Shaping a nanobody against IscX

The target is IscX from Chloroflexota, a small protein associated with iron-sulfur cluster assembly. The site is a largely helical surface that mixes hydrophobic and acidic side chains.

Target sequence: MSINPPANSLYWEATYAIARCLRETYPEMDVETVGFGQLLELVTALPGFADDPALANEAILNDILREWFEETHNE

Starting nanobody: QVQLQESGGGLVQPGGSLRLSCSASGSILGIHIMGWYRQALGKQRELVANIGLFGTIKYIDSVKGRFTISRDNAKNMVYLQMNSLKPEDTAVYFCNALADVSIDTIELESYWGQGTQVTVSS

In silico complex, binder last:
Amino acid sequence: MSINPPANSLYWEATYAIARCLRETYPEMDVETVGFGQLLELVTALPGFADDPALANEAILNDILREWFEETHNE
Amino acid sequence: QVQLQESGGGLVQPGGSLRLSCSASGSILGIHIMGWYRQALGKQRELVANIGLFGTIKYIDSVKGRFTISRDNAKNMVYLQMNSLKPEDTAVYFCNALADVSIDTIELESYWGQGTQVTVSS
Repeated sequence: MSINPPANSLYWEATYAIARCLRETYPEMDVETVGFGQLLELVTALPGFADDPALANEAILNDILREWFEETHNE
Repeated sequence: QVQLQESGGGLVQPGGSLRLSCSASGSILGIHIMGWYRQALGKQRELVANIGLFGTIKYIDSVKGRFTISRDNAKNMVYLQMNSLKPEDTAVYFCNALADVSIDTIELESYWGQGTQVTVSS
């Protein structure tokens, strides 16, 4: 039985989980200033990120950024 | 279209230090992340450290406090200062660059160097 993979393994398609980790890791970040290049670096540096950085694309990065913005402003 | 050239590997005693260097050349539109991976005999290649264009840094736990990654963006160079070397650090070290392959859209490719051997033994 696998207990940890969703929490400890982040892949590009898990955009909600990535956004949550970004919020937790960078709670003071002004998300509105984050461009796609910087976002790529922040996601690939997350402790649980296990995907190939080269598989990023604009649609995925946009989804992550949108969700991160919404989570930051949902409080 | 990006070529990577590593240097700085060698044989050192435990507790010693080495500095790895890597230069990127060729048709470079932009390099987002440069880093170092290593592969010990009979093992899979593993990340050692990454550094992004905006200064984001990641290390694996086994090298934290002993290794330092740095980058010269103007020269497209990345460096790995390796201190307090241990036998388990013995591996071929590969430079990696994640770079743009298109001006107009996000398309990325990883480029790899040929590797430089680091051997830590008494």

Numbering runs sequentially along each chain and follows no antibody scheme. The nanobody's CDR1 and CDR2 loops meet the target around Leu40 and Glu41, while CDR3 reaches toward Ala54 and Leu61. Binding has not been measured: every structure and outcome here is a computed prediction.

Trial 1 makes H32N/L53F/L98M/S110M. Binder His32 and Leu98 rest on target Leu40, Leu53 has a backbone hydrogen bond to target Glu41, and Ser110 is peripheral. The set is predicted to be severely damaging. No reliable pose emerges, so the cause is unclear.

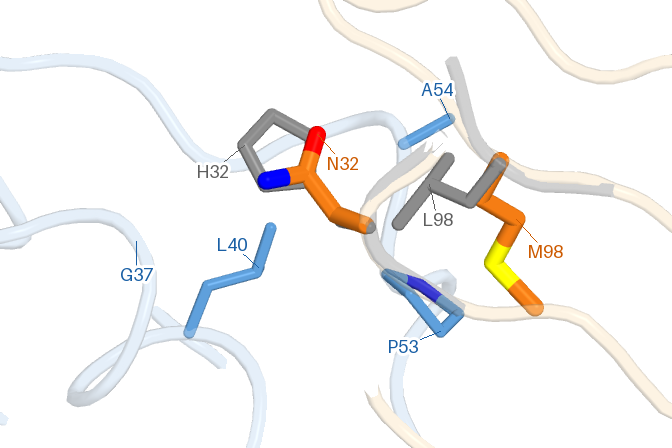
L98M and H32N overlaid on the earlier pose, with old side chains gray, new ones orange, and target Gly37, Leu40, Pro53 and Ala54 blue. Here and below, any dashes link polar atoms that lie close in one sampled model; only those that persist from model to model count as bonds in the text.

Trial 2 tries G52I/F54T/T56N/T105S. Binder Phe54 and Thr56 both press against target Glu41 and hydrogen-bond to it; the other two hardly reach the target. The calculation disfavors this variant. The pose shifts, with the new Ile52 against target Glu41 and Thr44, while Thr54 and Asn56 largely let go of Glu41. Fresh hydrogen bonds from binder His32 and Ser105 apparently fail to compensate.

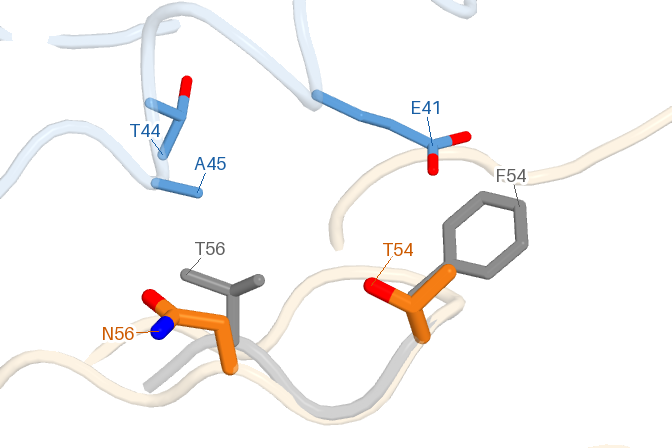
T56N and F54T near target Glu41, Thr44 and Ala45, with the old binder overlaid on the new pose.

Trial 3 introduces G52D/L53D/G55R/K58L. The first three positions border target Glu41, and binder Lys58 hydrogen-bonds to the backbone of target Leu46. The result is computed to be highly unfavorable. The nanobody has no dependable placement, perhaps because new acids face Glu41 and the lysine's bond is gone.

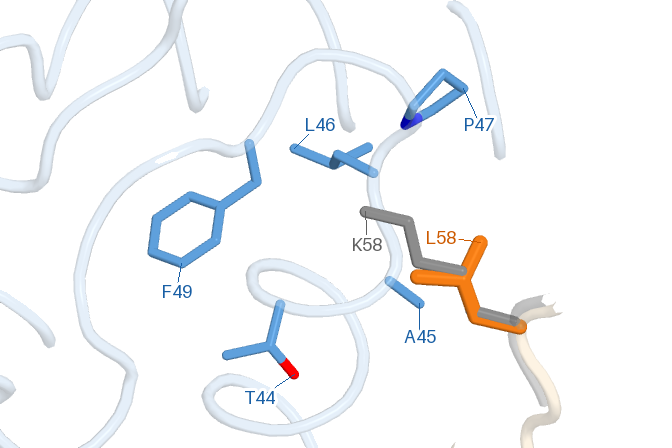
K58L overlaid on the earlier pose beside target Thr44, Ala45, Leu46 and Phe49.

Trial 4 makes L53N alone, where the binder's leucine has a backbone hydrogen bond to target Glu41. The replacement is predicted to be advantageous and is carried forward. That bond persists, and binder Lys58 gains one to the backbone of target Thr44. Since the leucine does no packing against the target, a small polar residue may suit this spot better.

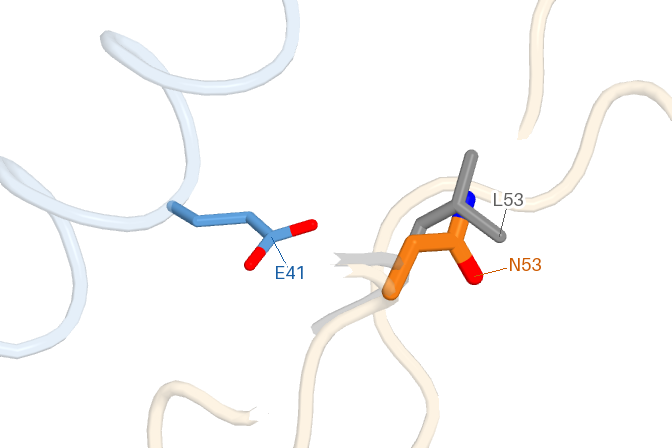
L53N beside target Glu41.

Trial 5 tests G52Q/F54M/L98G/I106K. Binder Gly52 and Phe54 adjoin target Glu41, Leu98 covers target Leu40, Pro53 and Ala54, and Ile106 lies among target Phe36, Asn57, Glu58 and Leu61. The calculation strongly disfavors the combination. It finds no convincing pose, possibly because CDR3 loses much of its hydrophobic surface.

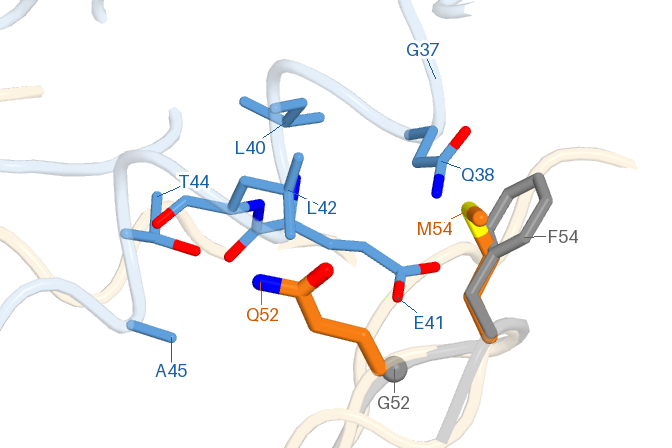
F54M and G52Q overlaid on the earlier pose near target Gln38, Glu41 and Thr44.

Trial 6 makes H32Y/N53S/T56I/I106L. Binder His32 touches target Leu40, Asn53 and Thr56 bond to target Glu41, and Ile106 spans target Phe36 and Leu61. These changes are predicted to be damaging. The first three positions add contacts, but Leu106 engages only target Glu58. Lost hydrophobic packing may contribute, though no replacement is isolated.

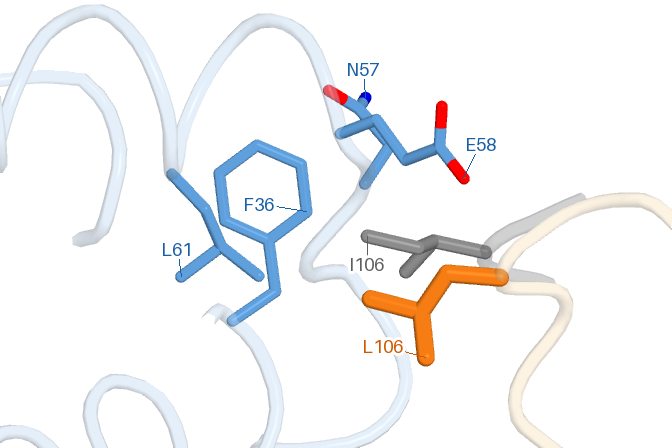
I106L among target Phe36, Asn57, Glu58 and Leu61.

Trial 7, N53R/G55K/T56H/L98Y, changes three binder residues around target Glu41 and the leucine over target Leu40. It is computed to be very unfavorable. No trustworthy pose results. Positive charge might seem suited to a glutamate, but these bulkier side chains may not fit together.

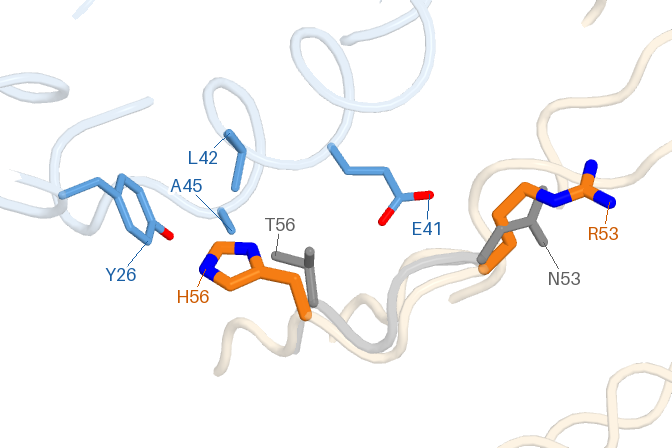
T56H and N53R overlaid on the earlier pose near target Tyr26, Glu41, Leu42 and Ala45.

Trial 8 makes I28V at a CDR1 residue with no lasting target contact. The replacement is predicted to be tolerated, and the best design so far stays unchanged. Valine likewise stays clear of the target, which probably explains the indifference.

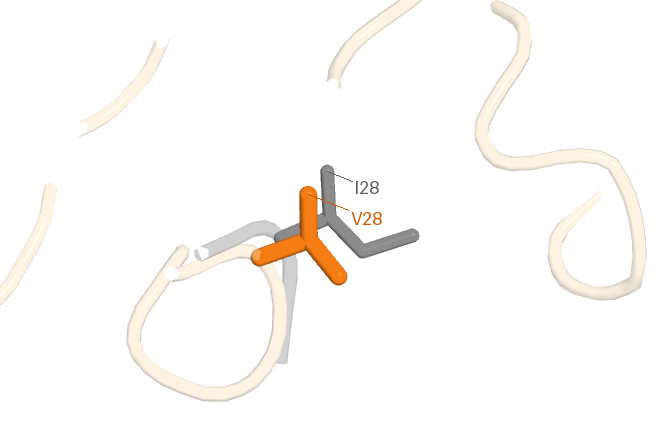
I28V, with no target residue near enough to draw.

Trial 9 combines N53D/T56I/I57L/L108Y. Binder Asn53 and Thr56 bond to target Glu41, Ile57 grazes target Ala45, and Leu108 rests on target Leu40 and Ala54. Favored by the calculation, this becomes the best design so far. The new Tyr108 lies across target Leu40, Ala56 and Leu61, while Ile56 trades its hydrogen bond for contact with target Leu42. Broader packing plausibly helps, but the credit belongs to the set.

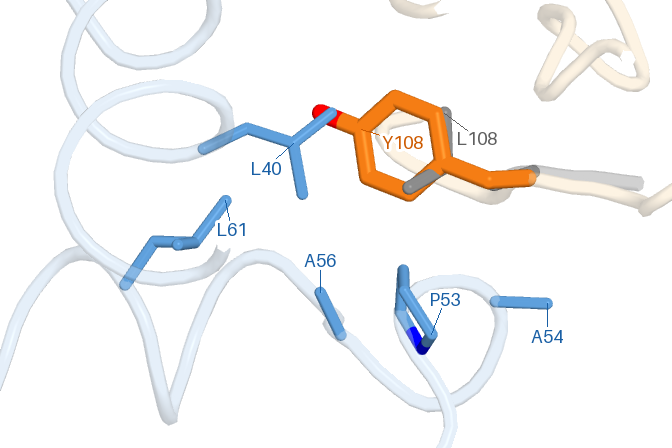
L108Y beside target Leu40, Ala54, Ala56 and Leu61.

Trial 10, I33V, shortens a binder side chain that touches target Glu41 and Thr44. The change is computed to be unfavorable. Valine no longer reaches Thr44, binder Lys58 loses bonds to the target backbone, and binder Asp53 sits close to the similarly charged Glu41. The missing methyl group may help seat the neighboring loop.

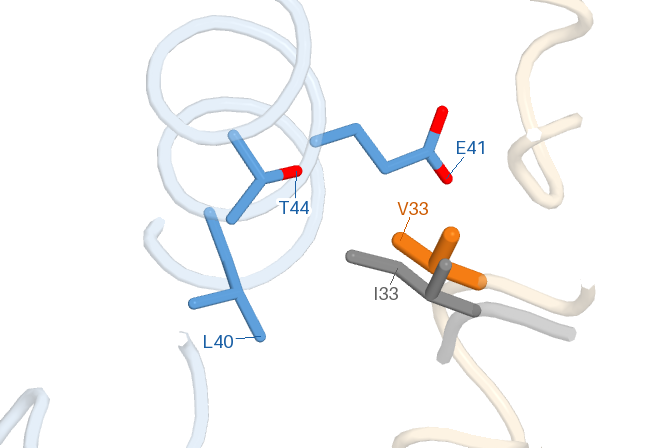
I33V near target Leu40, Glu41 and Thr44.

Trial 11 pairs I28V/D53N. Binder Ile28 lies outside the interface, and Asp53 has the backbone bond to target Glu41. The pair is predicted to be advantageous, and both are kept. Asn53 preserves the bond, and binder Ile106 gains a backbone-to-backbone bond with target Glu58. Because I28V alone made little difference earlier, removing negative charge beside Glu41 is the likelier cause.

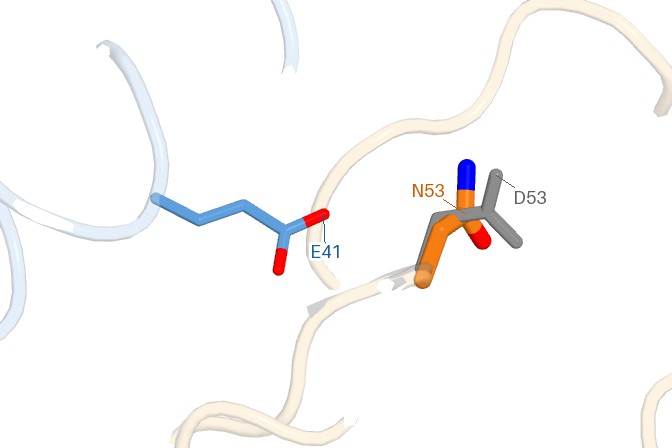
D53N beside target Glu41.

Trial 12 alters CDR3 with T105V/I106L/Y108L/S110E. Binder Ile106 contacts target Phe36 and Glu58, Tyr108 covers target Leu40, Ala56 and Leu61, and the other two are peripheral. The variant is disfavored by the calculation. Position 106 loses Phe36, position 108 loses Ala56 and Leu61, and Glu110 approaches target Asp52. Altered packing and charge repulsion could both matter.

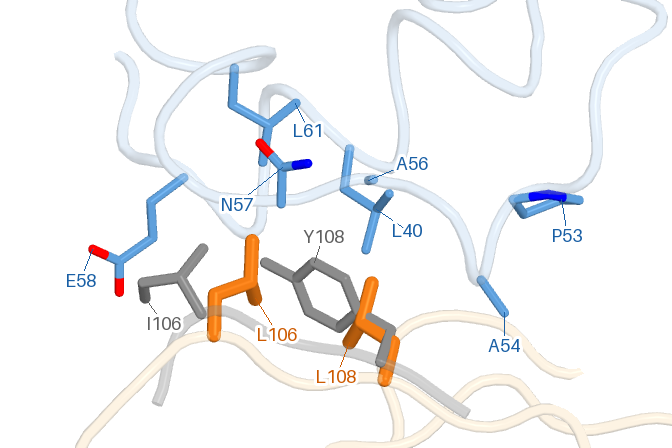
I106L and Y108L near target Leu40, Ala54, Ala56, Glu58 and Leu61.

Trial 13, Y108W, enlarges the binder ring lying on target Leu40, Ala56 and Leu61. This is predicted to be highly damaging. Tryptophan touches the same residues, although binder Ile106 loses its backbone bond to target Glu58. The larger ring may displace the loop, but the contacts hardly explain so large an effect.

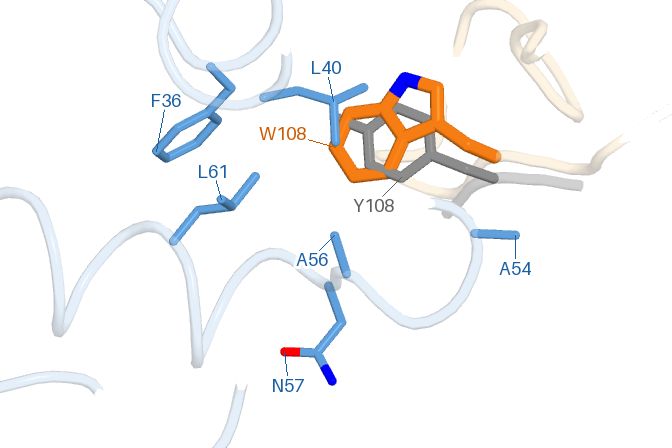
Y108W among target Phe36, Leu40, Ala56 and Leu61.

Trial 14 makes I56T, restoring threonine where the binder's isoleucine meets target Glu41 and Leu42. The calculation is essentially indifferent, and Ile56 stays. Threonine regains the Glu41 hydrogen bond and gives up Leu42, apparently an even exchange.

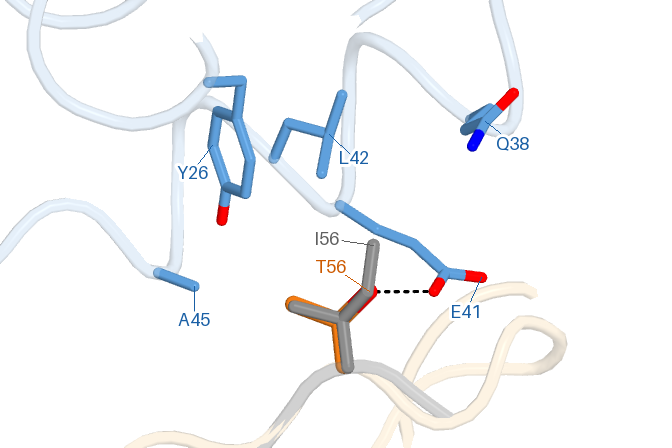
I56T near target Gln38, Glu41 and Leu42.

Trial 15 tests S110W, where the binder's serine only brushes target Asp52 and Ala54. It is computed to be unfavorable. Tryptophan bonds to Asp52 and leans on target Pro53, but binder Ile33 loses target Glu41, and binder Lys58 loses target Ala45 and Leu46. A gain at one edge seems to unsettle the other.

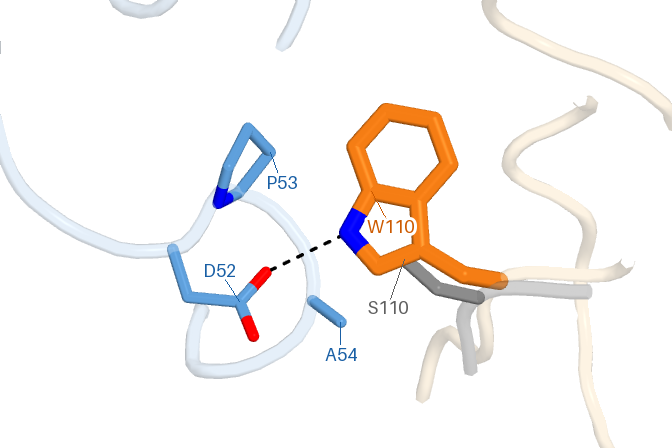
S110W beside target Asp52, Pro53 and Ala54.

Trial 16 introduces G52L/N53W/L57I/K58Y. Binder Gly52 and Asn53 adjoin target Glu41, Leu57 skims target Ala45, and Lys58 bonds to the target backbone at Thr44, Leu46 and Phe49. The set is heavily disfavored by the calculation. No credible pose remains; crowding and the loss of lysine's amino group are possible reasons.

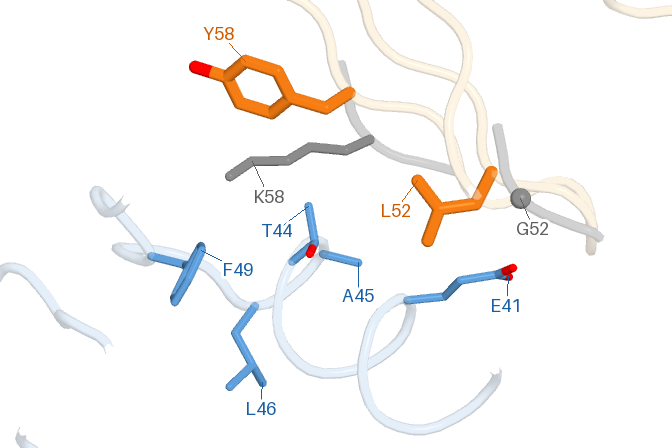
K58Y and G52L overlaid on the earlier pose near target Glu41, Thr44, Leu46 and Phe49.

Trial 17 makes H32L at the binder histidine resting on target Leu40. The replacement is predicted to be severely damaging. Leucine scarcely reaches Leu40, and binder Ile106 loses its backbone bond to target Glu58. Histidine's flat shape may matter more here than added hydrophobicity.

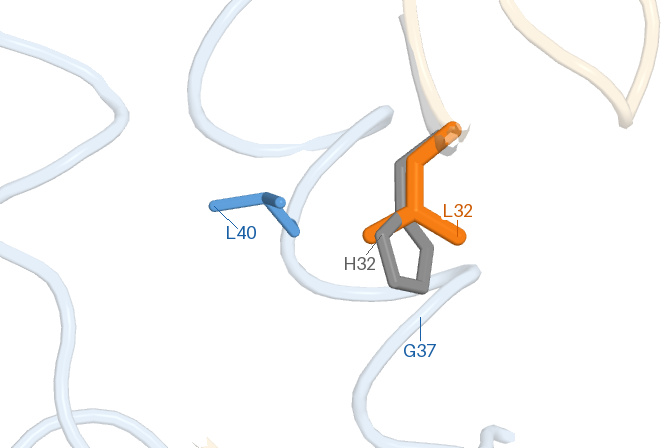
H32L beside target Gly37 and Leu40.

The best design overall comes from trial 11 and carries I28V/L53N/T56I/I57L/L108Y. The calculation strongly favors it over the start and models its interface with confidence.

Final nanobody: QVQLQESGGGLVQPGGSLRLSCSASGSVLGIHIMGWYRQALGKQRELVANIGNFGILKYIDSVKGRFTISRDNAKNMVYLQMNSLKPEDTAVYFCNALADVSIDTIEYESYWGQGTQVTVSS

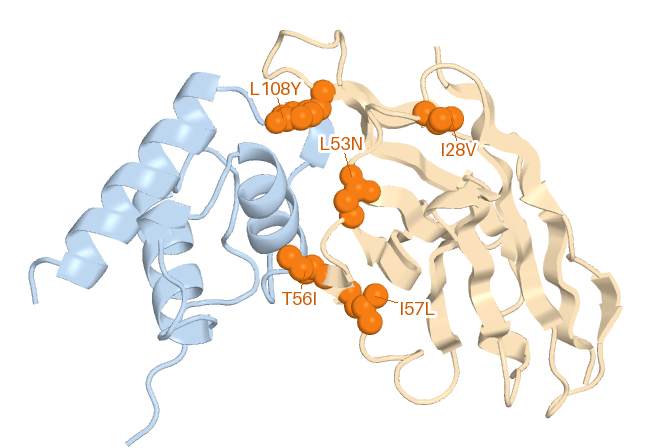
The final complex, with the target pale blue, the binder pale orange, and side chains that differ from the start as orange spheres.

The predictions favor a binder that covers target Leu40 and its hydrophobic neighbors with closely fitted side chains. Single replacements support histidine over leucine at binder position 32, isoleucine over valine at 33, and tyrosine over tryptophan at 108. Binder Leu98 and Ile106 complete this surface, Phe54 lies against target Glu41, and Lys58 donates hydrogen bonds to the target backbone, although these four are only ever changed in combinations.

Beside target Glu41, the predictions prefer a small, neutral, polar asparagine at binder position 53 and accept either isoleucine or threonine at 56. They disfavor tryptophan at 110, as well as combinations that enlarge binder Gly52, remove Lys58 or strip hydrophobic residues from CDR3. Acidic side chains facing target Glu41 or Asp52 also appear best avoided.